Designing a minibinder against a DUF6036 protein

The target is a DUF6036 domain-containing protein from Aquificaceae. Its binding site combines the edge of a strand with neighboring helices and loops, where aromatic side chains lie among charged ones.

Target sequence: MRHIYEELAKSLAERNLRARIIAVGRSALELYGIEAQYTQDIDFELIADEEVWNEIGRLIEGLGVRADYGEDFDRWSVVPMPKGYRERVECVIKFGDVEICVLDPVDYVIAKLRRGTAEDEMDAQAVMRKFNLSREDIEERLKLVKPVKDVEFFLFKKRMESFLSGAS

Starting binder, 73 residues: QRPLTEEEEEKVDRYARGSIFAYPERYGVELSPEEAAELYRFFAEIFAPQARPGTIRFRYRPLFEEARRRLGQ

Backbone model:
């Protein structure tokens, strides 16, 4: 999937457009240098002006992929992202004024556990191994996740504890 | 216009529920249980057609302005 992000960034840059794309989900694993199973999806937060929003849908379609994309990845779930996640991204691809970035590895693990399917846990575990992340790294970052009065937040905390216990 | 698959339904549900939490934060309001249910239906109606092609777009500003009109706020 690195190739798809590169093609998208090139296409936007060829049109003299400016954008930051924060890649999330499984398709971002190759951007961390992690080999991943094939996926036909890219998912990302888009930070851009209206002109990009008007063009990007056609560009995605032209690449033959499916994509969930939007303004605030923080709000794609009842459980919010850790505060400050946008300031911790690392931009790994650049064409002109278009940047493809990834979440900080700790934030990525937390993001995957917001849904927390078996496949999400496998992806999170791969990132934990690649970057030598510890339970303590995750627990410290979890302090930046604003609590939500909803059963989903309770279930997230249970999934996270179970995941961290199995990751050791 | 086939029925959504289980996976597509789960995606729509997840995104609609997240949007219910994003809306009050954006406008500094609290939602009654009835208002939350109305917004869930609205957001699910918006996301469901997109889930079949497999590309869901989150433009919160225009989405939330329409939601606000439906709530009469």
């Amino acid at each position: 999937m690195r190739h798809i992000y590169e093609e998208l960034a090139k296409s936007l840059a060829e049109r003299n457009l400016r954008a930051r794309i924060i890649a999330v989900g499984r398709s971002a694993l190759e951007l961390y240098g992690i080999e991943a199973q094939y996926t036909q999806d890219i998912d990302f937060e888009l930070i851009a002006d209206e002109e990009v929003w008007n063009e990007i849908g056609r560009l995605i379609e032209g690449l033959g992929v499916r994509a969930d994309y939007g303004e605030d990845f923080d709000r794609w779930s009842v459980v919010p992202m850790p505060k400050g996640y946008r300031e911790r991204v690392e931009c790994v691809i650049k064409f002109g004024d278009v940047e493809i970035c990834v979440l900080d590895p700790v934030d990525y693990v937390i993001a995957k556990l917001r849904r927390g399917t078996a496949e999400d846990e496998m992806d999170a575990q791969a990132v934990m191994r690649k970057f030598n992340l510890s339970r303590e790294d995750i627990e410290e970052r979890l302090k930046l996740v604003k609590p939500v009065k909803d059963v989903e937040f309770f279930l997230f905390k249970k999934r996270m504890e179970s995941f961290l216990s199995g990751a050791s | 216009q086939r029925p959504l698959t289980e996976e597509e339904e789960e995606k729509v549900d997840r995104y609609a529920r997240g949007s219910i939490f994003a809306y009050p934060e954006r406008y500094g309001v609290e939602l009654s249980p009835e208002e939350a249910a109305e917004l869930y239906r609205f957001f699910a109606e918006i996301f469901a057609p997109q889930a079949r092609p497999g590309t869901i777009r989150f433009r919160y500003r225009p989405l939330f302005e329409e939601a606000r009109r439906r709530l009469g706020q």

Every structure here is computed, and every binding outcome is inferred from those structures rather than measured.

At the start, the binder's strand, Thr55 to Phe58, runs along target Ala67 to Glu71, with Arg59 and Tyr60 continuing the contact. The binder's first helix lies across target Asp68, Arg75, Trp76 and Val78. Each round applies one or more swaps to the incumbent, the best binder so far, and compares the two.

What happens with Ser19→Met/Phe58→Leu/Tyr60→His?

Prediction: Binding is predicted to be much weaker, and no reliable complex emerges. In the incumbent, Phe58 rests against target Gly70 and Trp76, Tyr60 meets target Asp72 and Arg75, and Ser19 only grazes that arginine. Altered ring packing may be responsible, but the swaps cannot be judged separately.

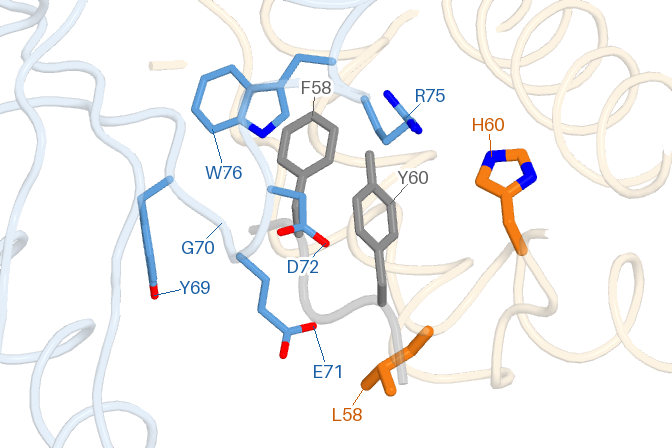
Phe58→Leu/Tyr60→His overlaid on the earlier pose near target Gly70, Arg75 and Trp76, with old side chains gray, new ones orange and target residues blue. Throughout, dashed lines are the polar contacts of just the one model drawn; the description keeps to bonds found in a majority of the models.

How does Arg17→Met/Tyr60→Ile fare?

Prediction: This is a far poorer predicted binder, with no dependable placement. Methionine cannot keep the first helix's salt bridge from Arg17 to target Glu152, and isoleucine lacks the flat face that Tyr60, in the third helix, offers target Arg75. Either loss could matter.

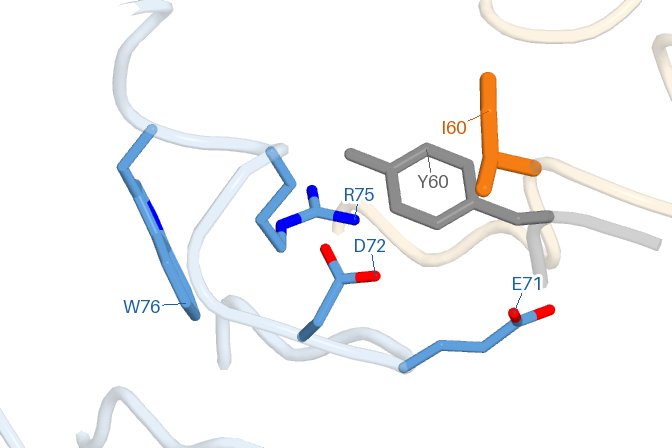
Tyr60→Ile beside target Glu71, Asp72, Arg75 and Trp76.

What about Ser19→Asn/Arg57→Ile/Arg59→Leu?

Prediction: The set is predicted to weaken binding greatly, leaving the docking uncertain. Binder Arg57 originally lies against target Trp53 and Tyr69, while the loop residue Arg59 forms salt bridges with target Glu50 and Glu71. Leucine offers those acids no charge, a plausible contributor.

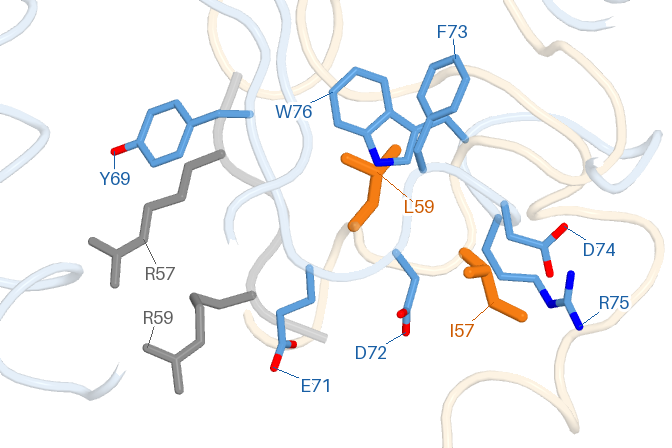
Arg57→Ile/Arg59→Leu overlaid on the earlier pose, with target Tyr69, Glu71 and Trp76.

Where does Ile56→Asn/Phe58→Arg lead?

Prediction: Predicted binding is far weaker, without a trustworthy bound structure. Both original residues pair with the target through their backbones, yet side chains can still matter. Asparagine favors strands less than isoleucine does, and arginine brings charge where a nonpolar ring meets target Trp76.

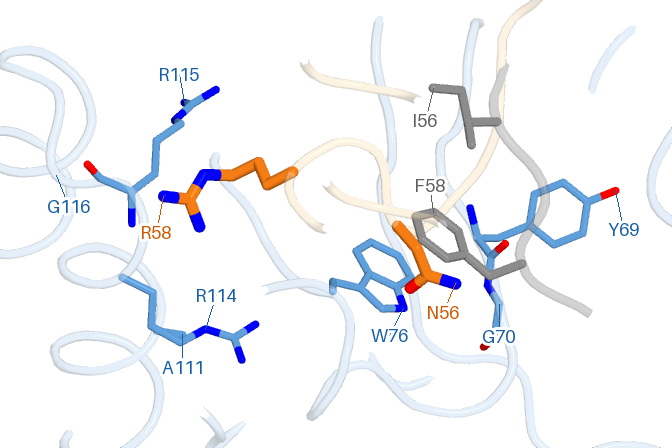
Ile56→Asn/Phe58→Arg overlaid on the earlier pose, with target Tyr69, Trp76 and Arg115.

What does Lys11→Leu/Tyr15→Ala/Gly18→Ala do?

Prediction: These first-helix swaps are predicted to weaken binding. Target Asp68 loses its salt bridge to binder Lys11 and its hydrogen bond to Tyr15, whose ring also covers target Trp76 in the incumbent. The replacements only skim the surface. New salt bridges elsewhere, including binder Arg14 to target Glu152, apparently fail to compensate.

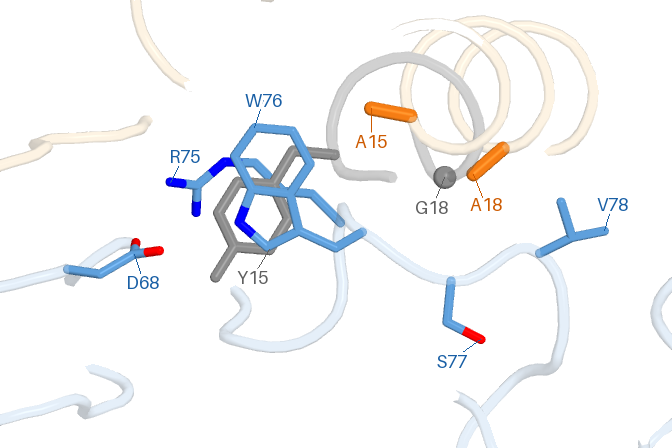
Tyr15→Ala/Gly18→Ala near target Asp68, Trp76 and Ser77.

And Lys11→Asn/Ala22→Asp/Arg59→Asn?

Prediction: A much poorer predicted binder results, its position unresolved. The asparagines remove positive partners for target Asp68, Glu50 and Glu71, while aspartate replaces a small nonpolar contact with target Arg75. A more negative binder may suit this partly acidic site badly.

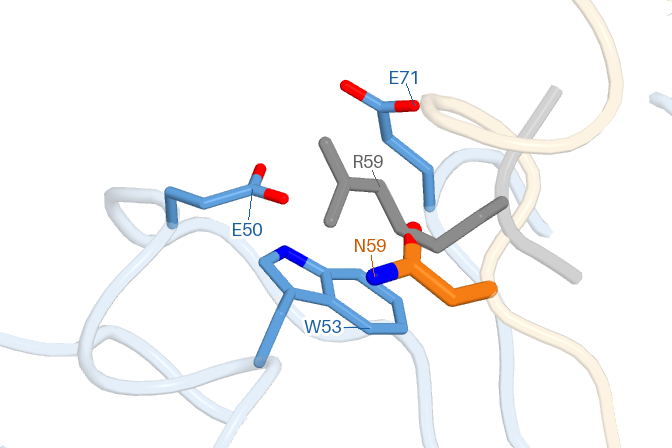
Arg59→Asn with target Glu50, Trp53 and Glu71.

How does Arg14→Trp/Glu25→Tyr compare?

Prediction: Predicted binding is weaker. On the first helix, Trp14 removes a positive charge near target Arg115, packs against it and hydrogen-bonds to the backbone of target Trp76. However, binder Glu25's salt bridge to target Arg75 disappears, as does binder Ile56's backbone bond to target Ala67. Those losses may outweigh the gains.

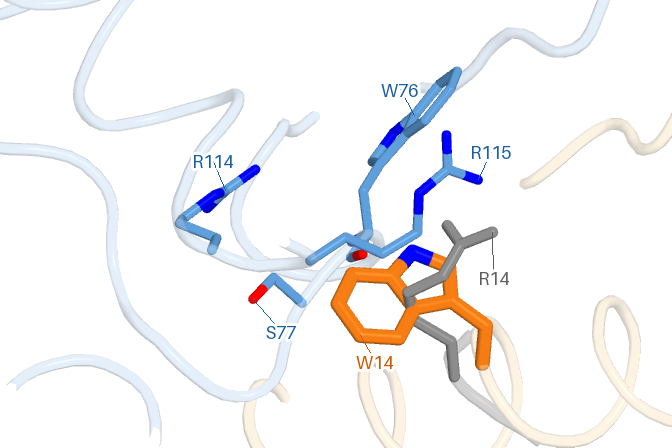
Arg14→Trp among target Trp76, Ser77, Arg114 and Arg115.

What follows from Lys11→Glu/Phe21→Tyr/Thr55→Val?

Prediction: Binding is predicted to weaken sharply, and no convincing complex forms. Binder Glu11 would face target Asp68, probably turning attraction into repulsion. Tyr21 adds a hydroxyl near target Val78 and Val148, while Val55 removes one bonded to the backbone of target Ala67.

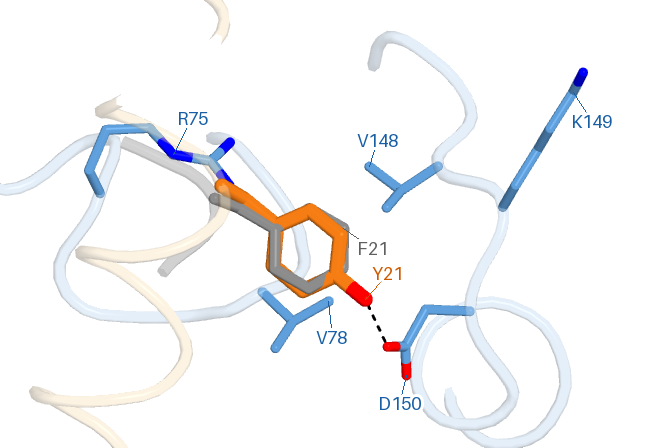
Phe21→Tyr near target Val78, Val148 and Asp150.

What of Lys11→Glu/Ala22→Pro/Glu25→Arg?

Prediction: This is a far poorer predicted binder, with no settled orientation. Both charge reversals would put like charges together, at target Asp68 and Arg75. Proline, lacking a backbone amide hydrogen, may also distort the first helix.

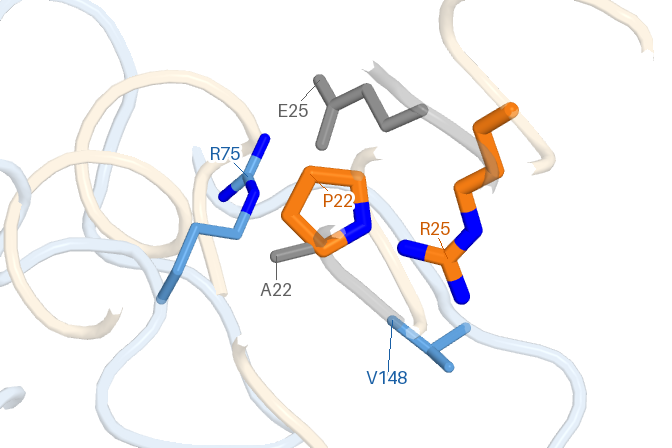
Ala22→Pro/Glu25→Arg overlaid on the earlier pose, with target Arg75 and Val148.

What does Phe58→His do alone?

Prediction: It is predicted to weaken binding severely, and the binder can no longer be placed reliably. Here the effect belongs to one side chain. Histidine could make the same backbone bonds, so the patch at target Gly70 and Trp76 seems to need phenylalanine's larger, nonpolar ring.

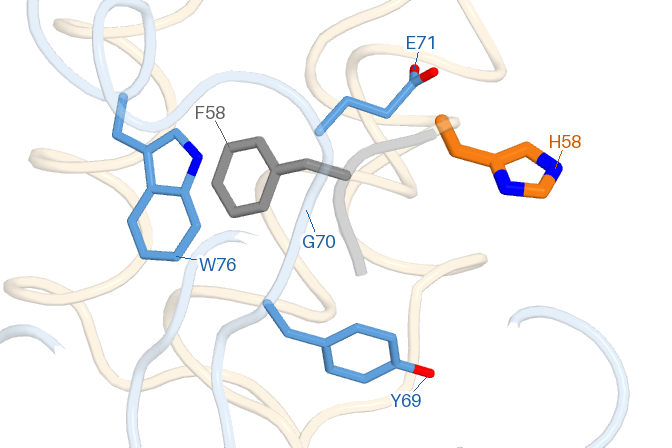
Phe58→His overlaid on the earlier pose, with target Tyr69, Gly70 and Trp76.

How about Gly18→Asp/Ile56→Val/Phe58→Tyr?

Prediction: Predicted binding is much weaker, with no credible arrangement to inspect. The binder's strand gains a hydroxyl and loses some bulk, while Asp18 might crowd target Arg75, Ser77 and Val78, which glycine merely brushes. The cause remains open, and the starting design is still the incumbent.

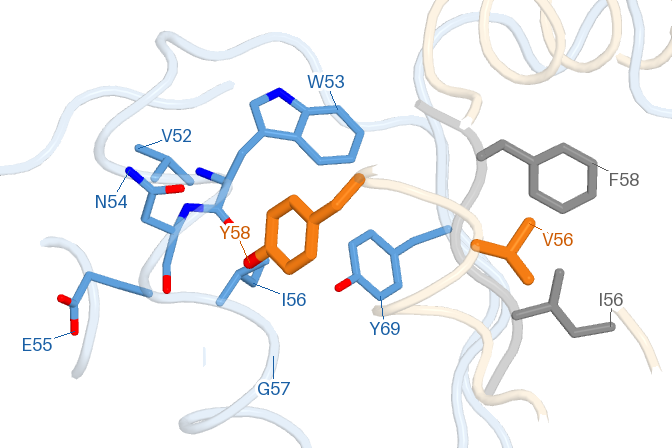
Ile56→Val/Phe58→Tyr overlaid on the earlier pose, with target Trp53 and Tyr69.

What happens with Thr55→Val/Arg57→Val?

Prediction: The pair is predicted to strengthen binding and is carried forward. Both valines touch target Tyr69, and Val57 retains contact with target Trp53. Threonine's hydrogen bond to target Ala67 goes, but binder Gly54 now pairs with that backbone. Valine's branched shape favors strands and may steady this one. Val55 also appears in an earlier losing set, so a group's outcome need not describe each member.

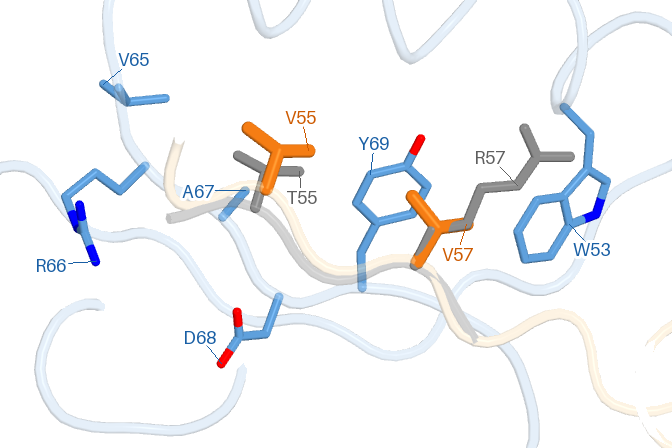
Thr55→Val/Arg57→Val alongside target Trp53, Ala67 and Tyr69.

Where does Gly18→Ala/Ala36→Arg/Tyr60→Phe lead?

Prediction: This is a better predicted binder, and all three swaps join the incumbent. Ala18 nestles against target Trp76 and Ser77, which it does not do in the round that also removes binder Tyr15. Phe60 gives up a hydrogen bond to the backbone of target Arg75 but adds packing with target Glu71 and Trp76. Arg36, in the second helix, makes no lasting contact. Closer packing is a likely explanation, though no swap is isolated.

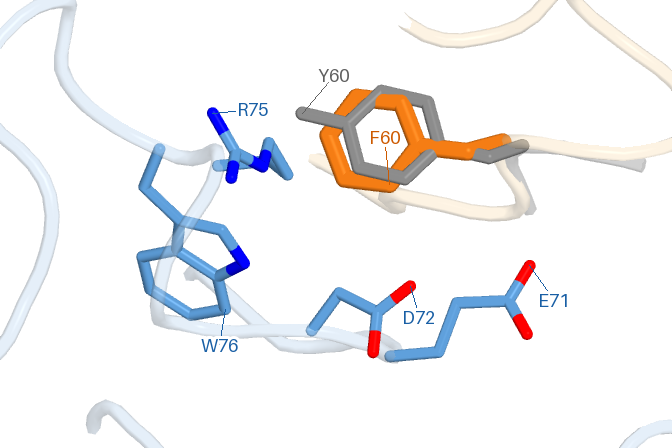
Tyr60→Phe with target Glu71, Asp72, Arg75 and Trp76.

How does Glu25→Ala/Phe60→Leu fare?

Prediction: Predicted binding is far weaker, so the incumbent stays. Ala25 forfeits salt bridges to target Arg75 and Lys146. Leu60 keeps the backbone bond to target Glu71 but loses the ring's packing, and binder Lys11's salt bridge to target Asp68 also goes. Being nonpolar may not be enough at binder position 60.

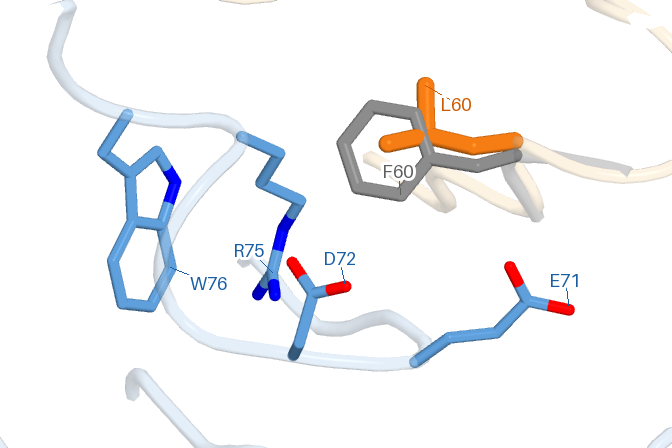
Phe60→Leu beside target Glu71, Asp72, Arg75 and Trp76.

What does Arg26→His do alone?

Prediction: Predicted binding is stronger, and the swap is kept. Arginine here on the first helix has no stable partner on the target, whereas histidine hydrogen-bonds to target Arg75. A mostly neutral ring probably approaches that positive charge more easily. Binder Glu25 loses its salt bridges despite the improvement, suggesting that the previous round suffers more from losing Phe60.

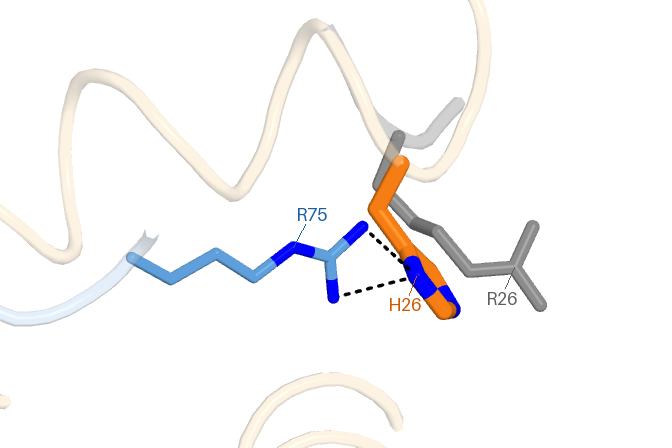
Arg26→His next to target Arg75.

And Ile46→Val/Arg59→Asp?

Prediction: Together they are predicted to weaken binding greatly, with no clear bound position. Ile46, in the second helix, has no regular target contact. Suspicion therefore falls on binder Asp59, which would confront target Glu50 and Glu71 with their own charge, although an effect on folding cannot be excluded.

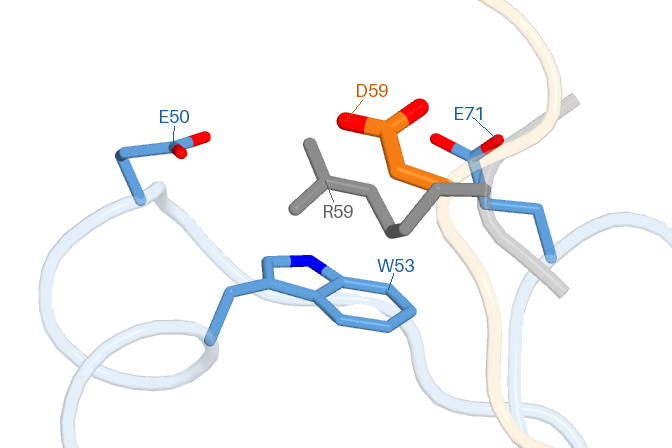
Arg59→Asp overlaid on the earlier pose, with target Glu50, Trp53 and Glu71.

What about Phe47→Tyr/Phe58→His?

Prediction: The variant is a much poorer predicted binder, its docking is uncertain, and the incumbent remains. Phe47, in the second helix, does not consistently reach the target. His58 is damaging by itself in an earlier round, so disturbed packing at target Gly70 and Trp76 is the likelier cause.

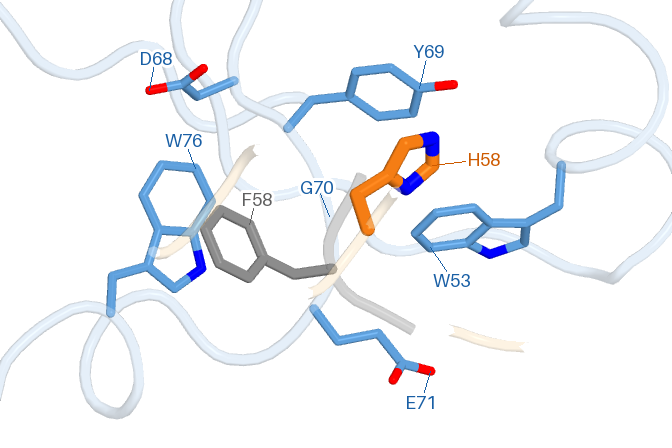
Phe58→His overlaid on the earlier pose, with target Gly70, Glu71 and Trp76.

The best design overall carries Gly18→Ala/Arg26→His/Ala36→Arg/Thr55→Val/Arg57→Val/Tyr60→Phe. Its predicted binding is far stronger than the starting design's, and its interface is modelled with confidence.

Final sequence: QRPLTEEEEEKVDRYARASIFAYPEHYGVELSPEERAELYRFFAEIFAPQARPGVIVFRFRPLFEEARRRLGQ

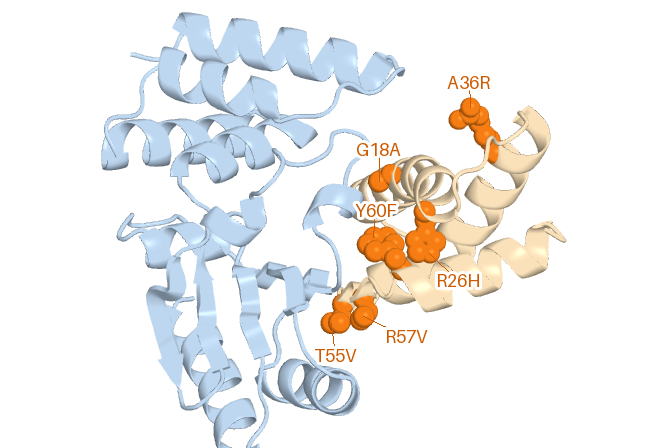
The whole final complex, with the target pale blue, the binder pale orange and side chains changed from the start as orange spheres.

What, then, does this target want? The predictions favor a binder whose backbone, at Gly54, Ile56 and Phe58, pairs with target Ala67, Tyr69 and Glu71, with valines at binder positions 55 and 57 against that tyrosine. They favor phenylalanine at 58 and 60 around target Trp76, with the most direct evidence at 58. Between those rings, positive Arg59 meets target Glu50 and Glu71.

On the first helix, they favor keeping Lys11 and Tyr15 for target Asp68, a small alanine at 18 against target Trp76 and Ser77, and His26 for target Arg75. Binder Arg17, Phe21 and Ala22 supply further charged and nonpolar contacts, though none is tested alone.

The predictions argue against histidine at binder position 58 and, from combined swaps, against other replacements there, aliphatic side chains at 60, and removing or reversing the positive charges at 11 and 59.